Redesigning a minibinder against an anti-sigma factor antagonist

The binder covered a mostly helical face of an anti-sigma factor antagonist from Pseudomonadota. Leucine, methionine and valine side chains made part of this surface greasy, another stretch was rich in serine and glycine, and arginines and lysines lay around them.

The target sequence was: MRVAKEVRDDRTVLSIQEDRIDAHNSGELKDVVLKTLEGGAQNVVIDLARVQFIDSSGLGALLSGYKNASLRSSGFALAGLQPRVRSMFELTRLHRVFDIYPSLQLALSA

The starting binder, 63 residues in four helices, was: PKSIRERAREFFRALYDVVGFSDEDFDEIWKEAEKAIEEGNEETLKILLSLFRDNPVFLYADQ

A model of the two together, with the target as the first chain:
């Protein structure tokens, strides 16, 4: 899985460079997020601006990241959901669970 | 075979159990989702079908 990592102050940005998060790569996403949190990241921002599709496996990986961050009292936010992905989060009511920003820039301004 | 509504409820129930929502919270949120599904369009159905294809989300959340 292609992921660009950037540390800005107390935030660690993981920018997903894939078009899809599905069963093929969701385990890698889960591992990258877990290792980032284990490394001491206080706030993780997942930039999904390039991601066009997420299935149930991809949702599970993001939920695992949220759960692991919560256990560590670390922040966990998503940014840049494309319309189809955003609709999926709204339908599943996961937009009430995750901190979601319209863009990475807005997530970093908070 | 199960309807899309029945499959969606089972998926949401499993999802909410993983997240740790209470039964009361689930009932409130599901009523809103159920209404959206019953009023739904082709886009809503496509999203639901993509969620049900292979594996439930809880297989990854438990690891």
């Amino acid at each position: 899985m292609r992921v660009a990592k950037e540390v800005r102050d107390d935030r660690t940005v993981l920018s997903i460079q894939e078009d899809r998060i599905d069963a093929h790569n969701s385990g890698e996403l889960k591992d990258v997020v877990l290792k980032t949190l284990e490394g001491g990241a206080q706030n993780v921002v997942i930039d999904l601006a390039r991601v066009q599709f997420i299935d149930s496996s991809g949702l599970g990986a993001l939920l695992s990241g949220y759960k692991n961050a919560s256990l560590r009292s670390s922040g966990f936010a998503l940014a840049g959901l494309q319309p189809r992905v955003r609709s999926m989060f709204e339908l599943t009511r996961l937009h009430r669970v995750f901190d979601i920003y319209p863009s990475l820039q807005l997530a970093l301004s908070a | 075979p199960k309807s899309i509504r029945e499959r969606a409820r089972e998926f949401f129930r499993a999802l909410y159990d993983v997240v740790g929502f209470s039964d009361e919270d689930f009932d409130e949120i599901w009523k809103e989702a159920e209404k959206a599904i019953e009023e739904g369009n082709e886009e809503t159905l496509k999203i639901l079908l993509s969620l049900f294809r292979d594996n439930p989300v809880f297989l990854y959340a438990d690891q």

All structures and binding effects described here were predicted by computation, and none was measured in a laboratory. Each candidate carried one or more replacements in the binder and was compared with the reference, meaning the best design up to that point.

V19F/S50W/P56N/Q63F came out behind the starting design in the prediction. In the binder, Val19 had rested against target Leu63 and Val97, and Ser50 against target Phe53, while Pro56 and Gln63 had no steady partners. The candidate could not be placed on the target with confidence. Large rings at the two contact positions may have crowded the interface, but no replacement could be blamed individually.

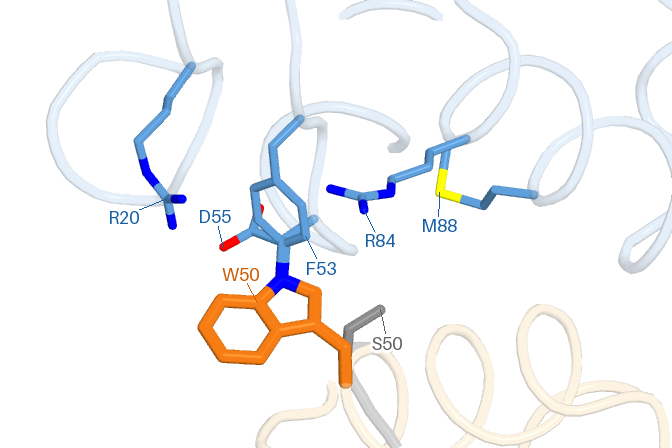
S50W beside target Phe53, Asp55, Arg84 and Met88, with the old side chain in gray, the new one in orange and the target's residues in blue. The close-ups each come from a single predicted structure, whose polar contacts are dashed; the text goes by what most predictions agree on, which may be fewer bonds.

E43P/S50F was a much poorer predicted binder, again without a reliable pose. Binder Glu43 had made no lasting contact, but proline there could have disturbed the third helix. Phenylalanine at position 50 may also have been too bulky for the space beside target Phe53.

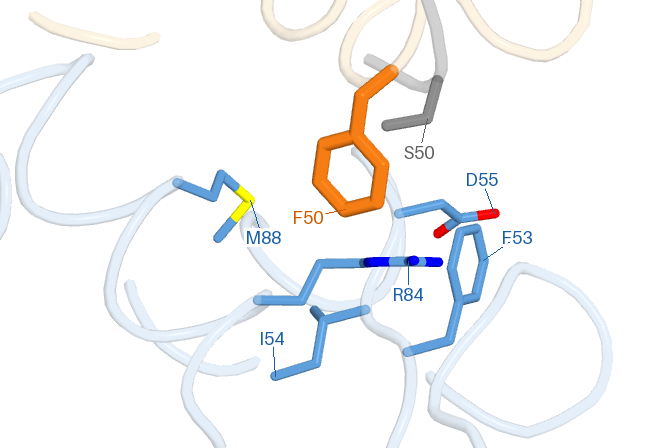
S50F with target Phe53, Ile54, Asp55, Arg84 and Met88.

S50T alone was predicted to be beneficial and became the reference. Threonine kept the serine's contact with target Phe53 and also packed against target Asp55. Elsewhere, binder Asp54 gained a hydrogen bond to target Ser56, while binder Leu15 lost touch with target Leu63. The site seemed to have room for an extra methyl group, though perhaps not for a ring.

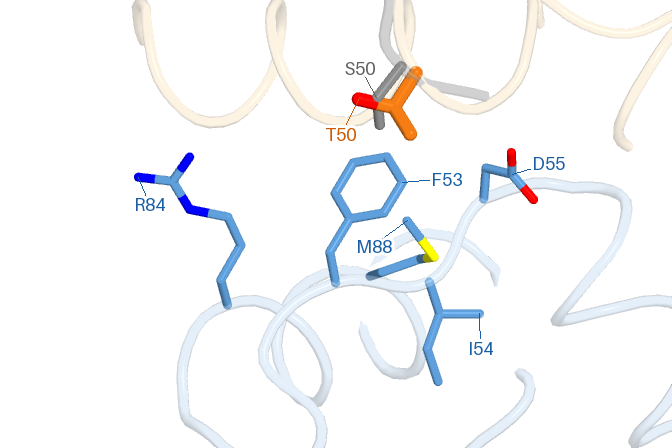
S50T with target Phe53, Ile54, Asp55, Arg84 and Met88.

I47A/D62Y brought a large predicted loss. Binder Ile47 had lain against target Ser87, Met88 and Leu91, and binder Asp62 had hydrogen-bonded to target Ser64. No dependable pose remained. Alanine would cover much less of that hydrophobic patch than isoleucine, although this candidate could not separate the two replacements.

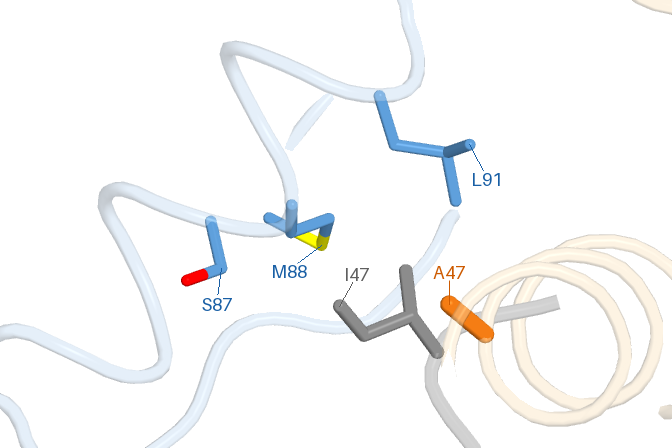
I47A with target Ser87, Met88 and Leu91.

D62Q was predicted to be neutral and was not kept. Glutamine gave up the aspartate's hydrogen bond to target Ser64 and found no steady substitute. Binder Asp54 also lost its bond to target Ser56, while binder Val18 gained a backbone hydrogen bond to target Lys67. The aspartate's bond therefore looked dispensable.

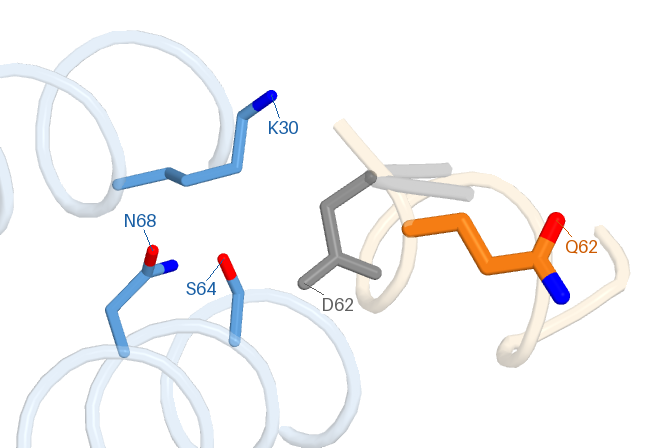
D62Q with target Lys30, Ser64 and Asn68.

F58V/D62Y was predicted to bind more tightly and became the reference. Binder Val58, like the phenylalanine before it, only grazed target Ser56 and Ser57. Binder Tyr62 traded the aspartate's bond to target Ser64 for packing against target Lys30, Gly60, Ala61 and Ser64, plus a hydrogen bond to target Ser26. Small residues leave a helix surface open for a flat ring, which makes the tyrosine the likelier contributor, though it was not tested alone. Its presence here also pointed to I47A as the cause of the earlier loss.

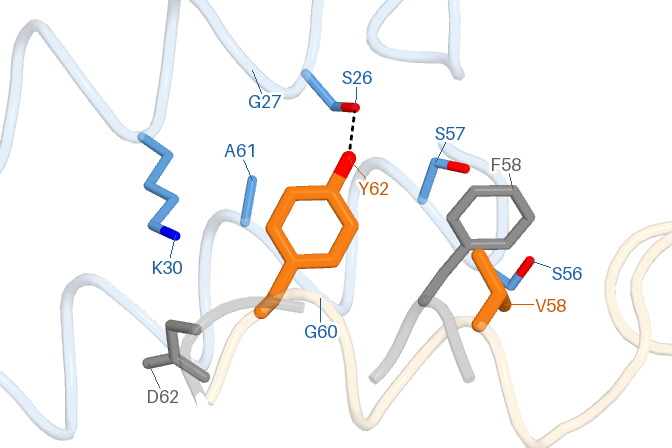
D62Y and F58V with target Ser26, Lys30, Ser56, Ser57, Gly60 and Ala61.

N55P gave a predicted gain and was carried forward. Neither residue at this binder loop position held a steady contact with the target. Further along, binder Tyr62 exchanged its bond to target Ser26 and its packing on target Lys30 for a backbone hydrogen bond to that lysine, and binder Gln63 bonded to the backbone of target Gly60. Proline may have stiffened the loop leading into the fourth helix and so adjusted how that helix sat.

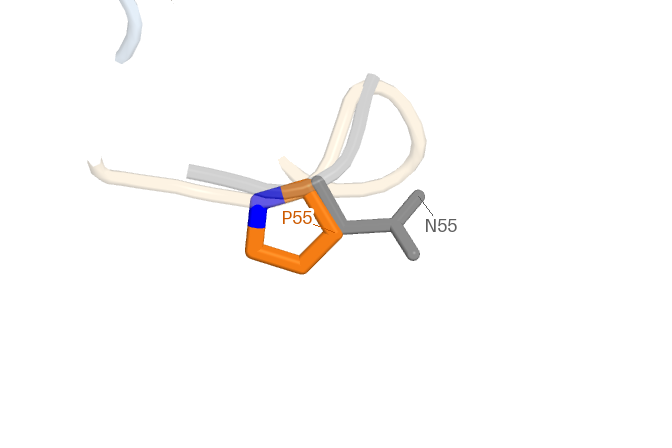
N55P, with no target residue close enough to be drawn.

S3T/R13L/N41K/Y62F fell far behind in the prediction. The first three positions were out of contact both before and after. Binder Tyr62 had spread over target Ser26, Ser57, Gly60 and Ala61, whereas phenylalanine touched only target Leu63, in a shifted pose. Binder Phe12 and Leu15 also lost their respective contacts with target Leu91 and Thr92. The tyrosine hydroxyl may help seat the ring on this partly polar surface, but the other replacements could have affected the fold.

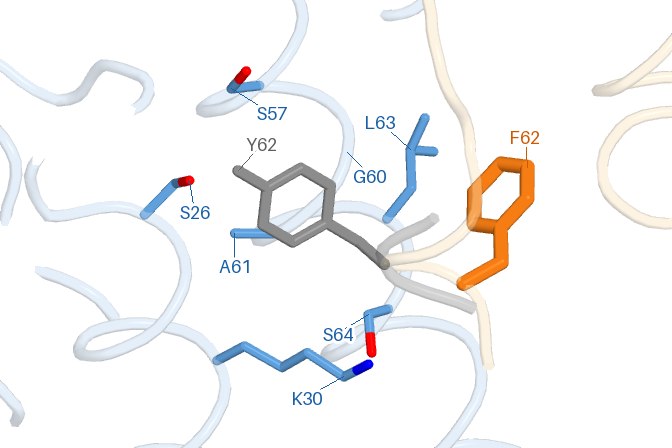
Y62F with target Ser26, Ser57, Gly60, Ala61 and Leu63.

F12H/L15W/A33Q/V58P was predicted to be strongly deleterious. In the binder's first helix, His12 bonded to the backbone of target Thr92 in place of the phenylalanine's packing on target Leu91 and Thr92. Binder Trp15 lay on target Gly60, Leu63 and Ser64, away from the leucine's partners, Thr92 and Leu94. Binder Gln33 bonded to the backbone of target Leu91 where alanine had touched target Arg93, and binder Pro58 lost the valine's contact with target Ser57. The pose had moved, and the new polar bonds apparently did not make up for the disturbed hydrophobic fit.

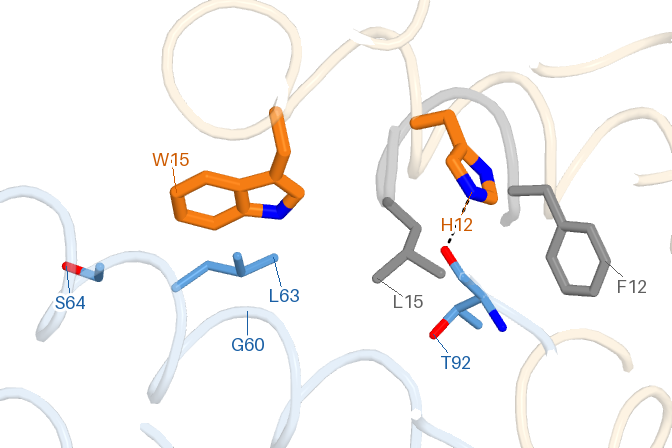
L15W and F12H with target Gly60, Leu63, Ser64 and Thr92, the old binder laid onto the new pose.

V19L/A36E/V57G/A61L came out ahead in the prediction and became the reference. Binder Leu19 kept the valine's contacts with target Leu63 and Val97 and reached target Tyr66 as well. Where alanine had only brushed target Leu91, binder Glu36 packed against it and formed a salt bridge with target Arg93. Binder positions 57 and 61 stayed out of contact, and some packing was lost elsewhere, including that of binder Phe12 on target Leu91. Both the longer aliphatic chain and the new charge pair were plausible contributors.

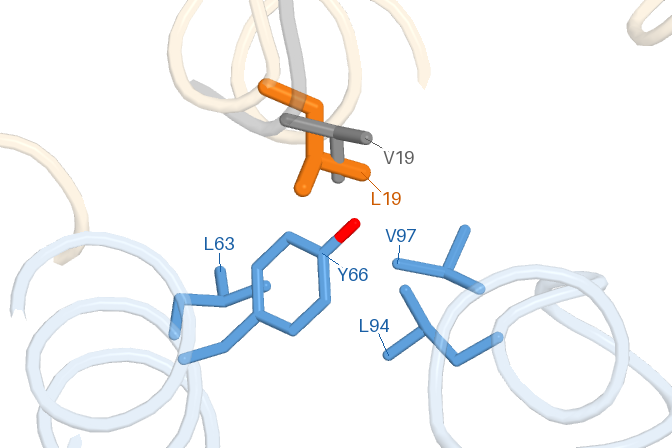
V19L with target Leu63, Tyr66, Leu94 and Val97.

E42P made no real difference to the prediction, and the reference stood. Neither side chain engaged the target. Position 42 lay at the start of the binder's third helix, where proline is generally tolerated.

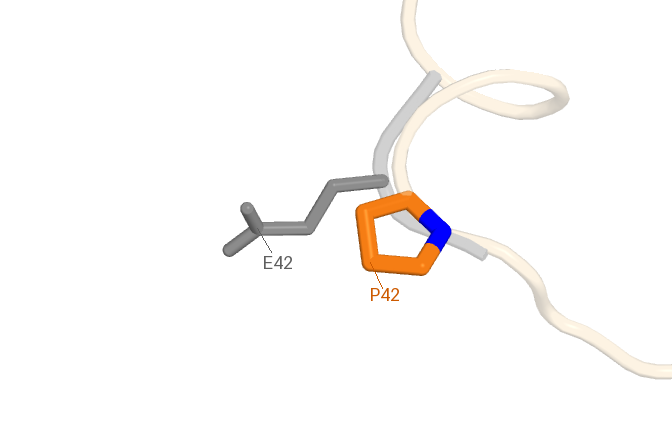
E42P, with no target residue near enough to be drawn.

D25A/D27E/E36D/F52L was a better predicted binder and took over as the reference. Only position 36 touched the target, and there the shorter aspartate kept the salt bridge to target Arg93 while giving up the packing on target Leu91. Binder Phe12 regained that leucine, and binder Ile47 and Thr50 reached target Arg84, by packing and a hydrogen bond respectively. Other contacts lapsed, including that of binder Thr50 with target Met88. The helices may have settled slightly differently, but the contacts did not single out a cause.

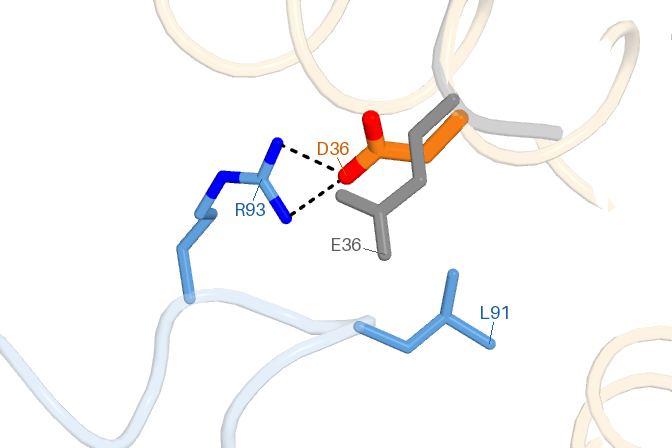
E36D with target Leu91 and Arg93.

E43G/Y62R was predicted to bind far more weakly. Binder Tyr62 had covered target Ser26, Ser57, Gly60 and Ala61, with backbone hydrogen bonds to target Lys30 and Ser64. Arginine merely skimmed Lys30, whose charge it shares. Losing the ring probably mattered, although glycine at binder position 43, which made no contact, could also have loosened the third helix.

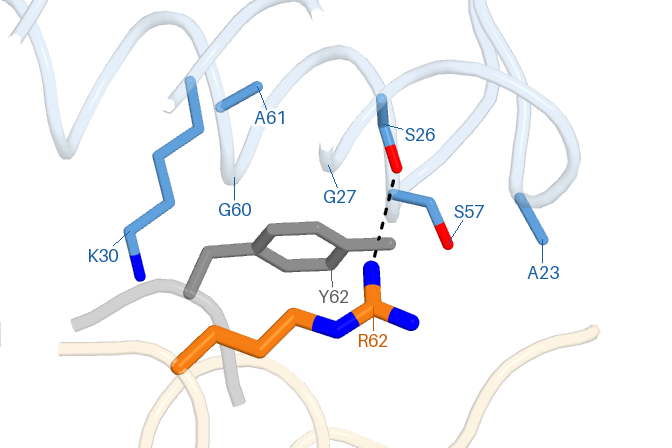
Y62R with target Ser26, Lys30, Ser57, Gly60 and Ala61.

L15S/Y16I/I47K/Q63L produced a large predicted loss and no trustworthy pose. All four binder residues had been in contact: Leu15 with target Leu63, Thr92 and Leu94, Tyr16 with the backbone of target Thr92 and Arg93, Ile47 with target Arg84, Ser87, Met88 and Leu91, and Gln63 with target Gly60 and Lys67. The candidate put polar residues on hydrophobic patches, including a lysine next to an arginine, and nonpolar ones where hydrogen bonds had been. Any of these could have contributed.

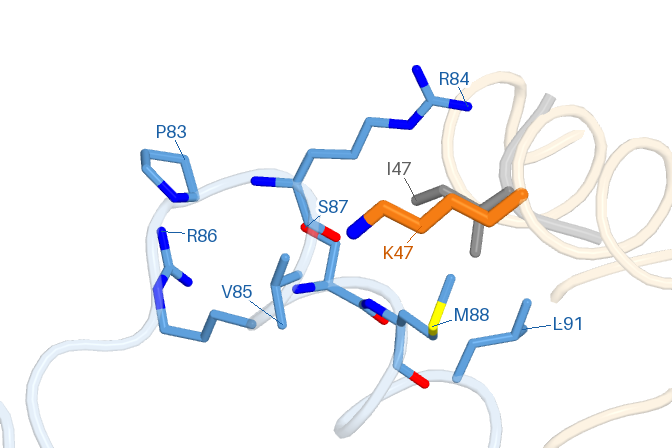
I47K with target Arg84, Ser87, Met88 and Leu91, the variant laid onto the earlier design's pose.

D23E/K46E/L59V/Y62F was a poorer predicted binder than the reference. Binder Glu46 formed a salt bridge with target Arg84, which the lysine had hardly touched, and binder position 23 remained clear of the target. However, binder Val59 lost the leucine's light contacts around target Ser56 and Gly60, and binder Phe62 kept none of the tyrosine's. For a second time phenylalanine had left the tyrosine's site, which may have outweighed the added charge pair.

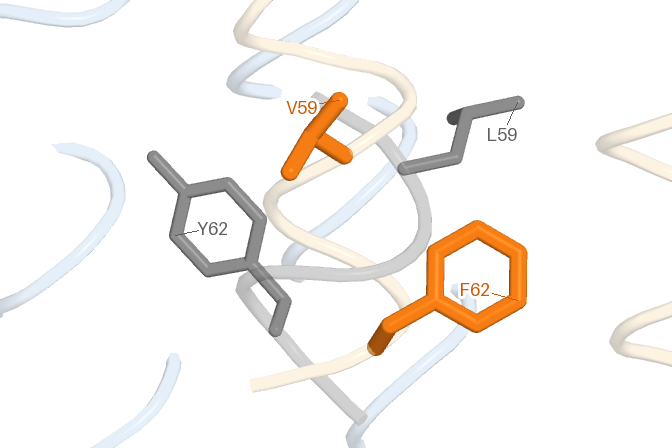
Y62F and L59V, with the old binder laid onto the new pose and no target residue close enough to be drawn.

D54Q left the prediction essentially unchanged and was not adopted. Binder Asp54 had sat near the like charge of target Asp55, whereas glutamine hydrogen-bonded to target Asp55, Ser56 and Ser57. Binder Arg53 also no longer lay close to target Arg20. The contacts looked more favorable and did not explain the lack of a gain.

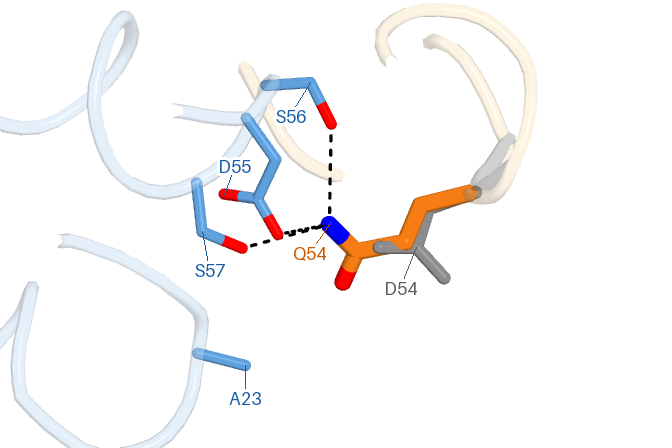
D54Q with target Ala23, Asp55, Ser56 and Ser57.

F12S/L48E came out far behind in the prediction, with no convincing placement on the target. Binder Phe12 had packed against target Leu91 and Thr92, and binder Leu48 had lightly touched the same leucine. A small polar residue and a charged one would both suit that patch poorly, and they may have weakened the binder's own core too.

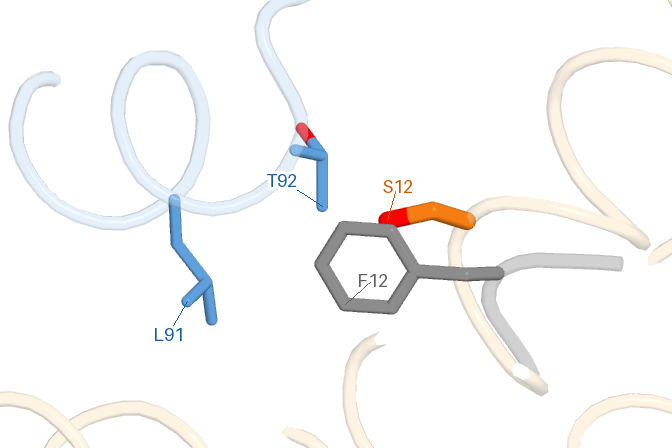
F12S with target Leu91 and Thr92.

V18L was predicted to be neutral, so the reference was retained. Binder Leu18 preserved the backbone hydrogen bond to target Lys67 but lost the valine's packing on target Leu63. Small shifts elsewhere brought binder Thr50 against target Met88 and binder Tyr62 against target Gly27, while the tyrosine's bond to target Lys30 lapsed. These exchanges seemed to cancel.

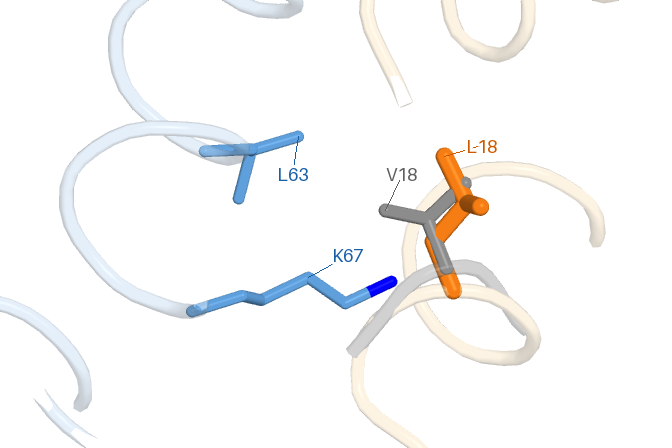
V18L with target Leu63 and Lys67.

The best design overall was thus the reference established by D25A/D27E/E36D/F52L. It differed from the start by V19L/D25A/D27E/A36D/S50T/F52L/N55P/V57G/F58V/A61L/D62Y, was a far better predicted binder, and had a confidently modelled interface.

Its sequence was: PKSIRERAREFFRALYDVLGFSDEAFEEIWKEAEKDIEEGNEETLKILLTLLRDPPGVLYLYQ

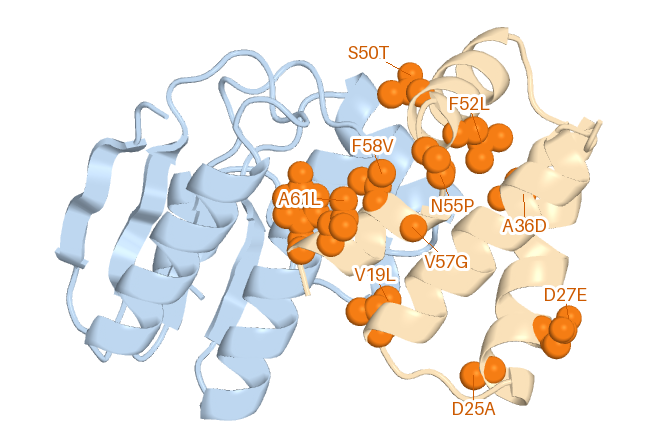
The whole final complex, with the target in pale blue, the binder in pale orange and the side chains that differ from the start as orange spheres.

On this target, the predictions favored hydrophobic cover for Leu63, Met88, Leu91, Leu94 and Val97, supplied by binder Phe12, Leu15, Leu19, Ile47 and Leu51. Beside that patch, they favored acidic residues at binder positions 32 and 36 facing target Arg93, with Glu32 also reaching target Arg96 and binder Tyr16 bonding to the nearby target backbone. They favored threonine at binder position 50 against target Phe53 and Asp55, tyrosine at position 62 across target Gly60 and Ala61, and proline at loop position 55. Only the threonine and the proline were shown to be predicted gains on their own.

The predictions went against candidates with small or polar residues at binder positions 12, 15 or 47, large rings at 15, 19 or 50, or phenylalanine or arginine in place of Tyr62, although each of these came with other replacements. Extra hydrogen bonds or salt bridges did not ensure a predicted gain, and the favored designs were those that kept the hydrophobic patch covered while improving the fit around it.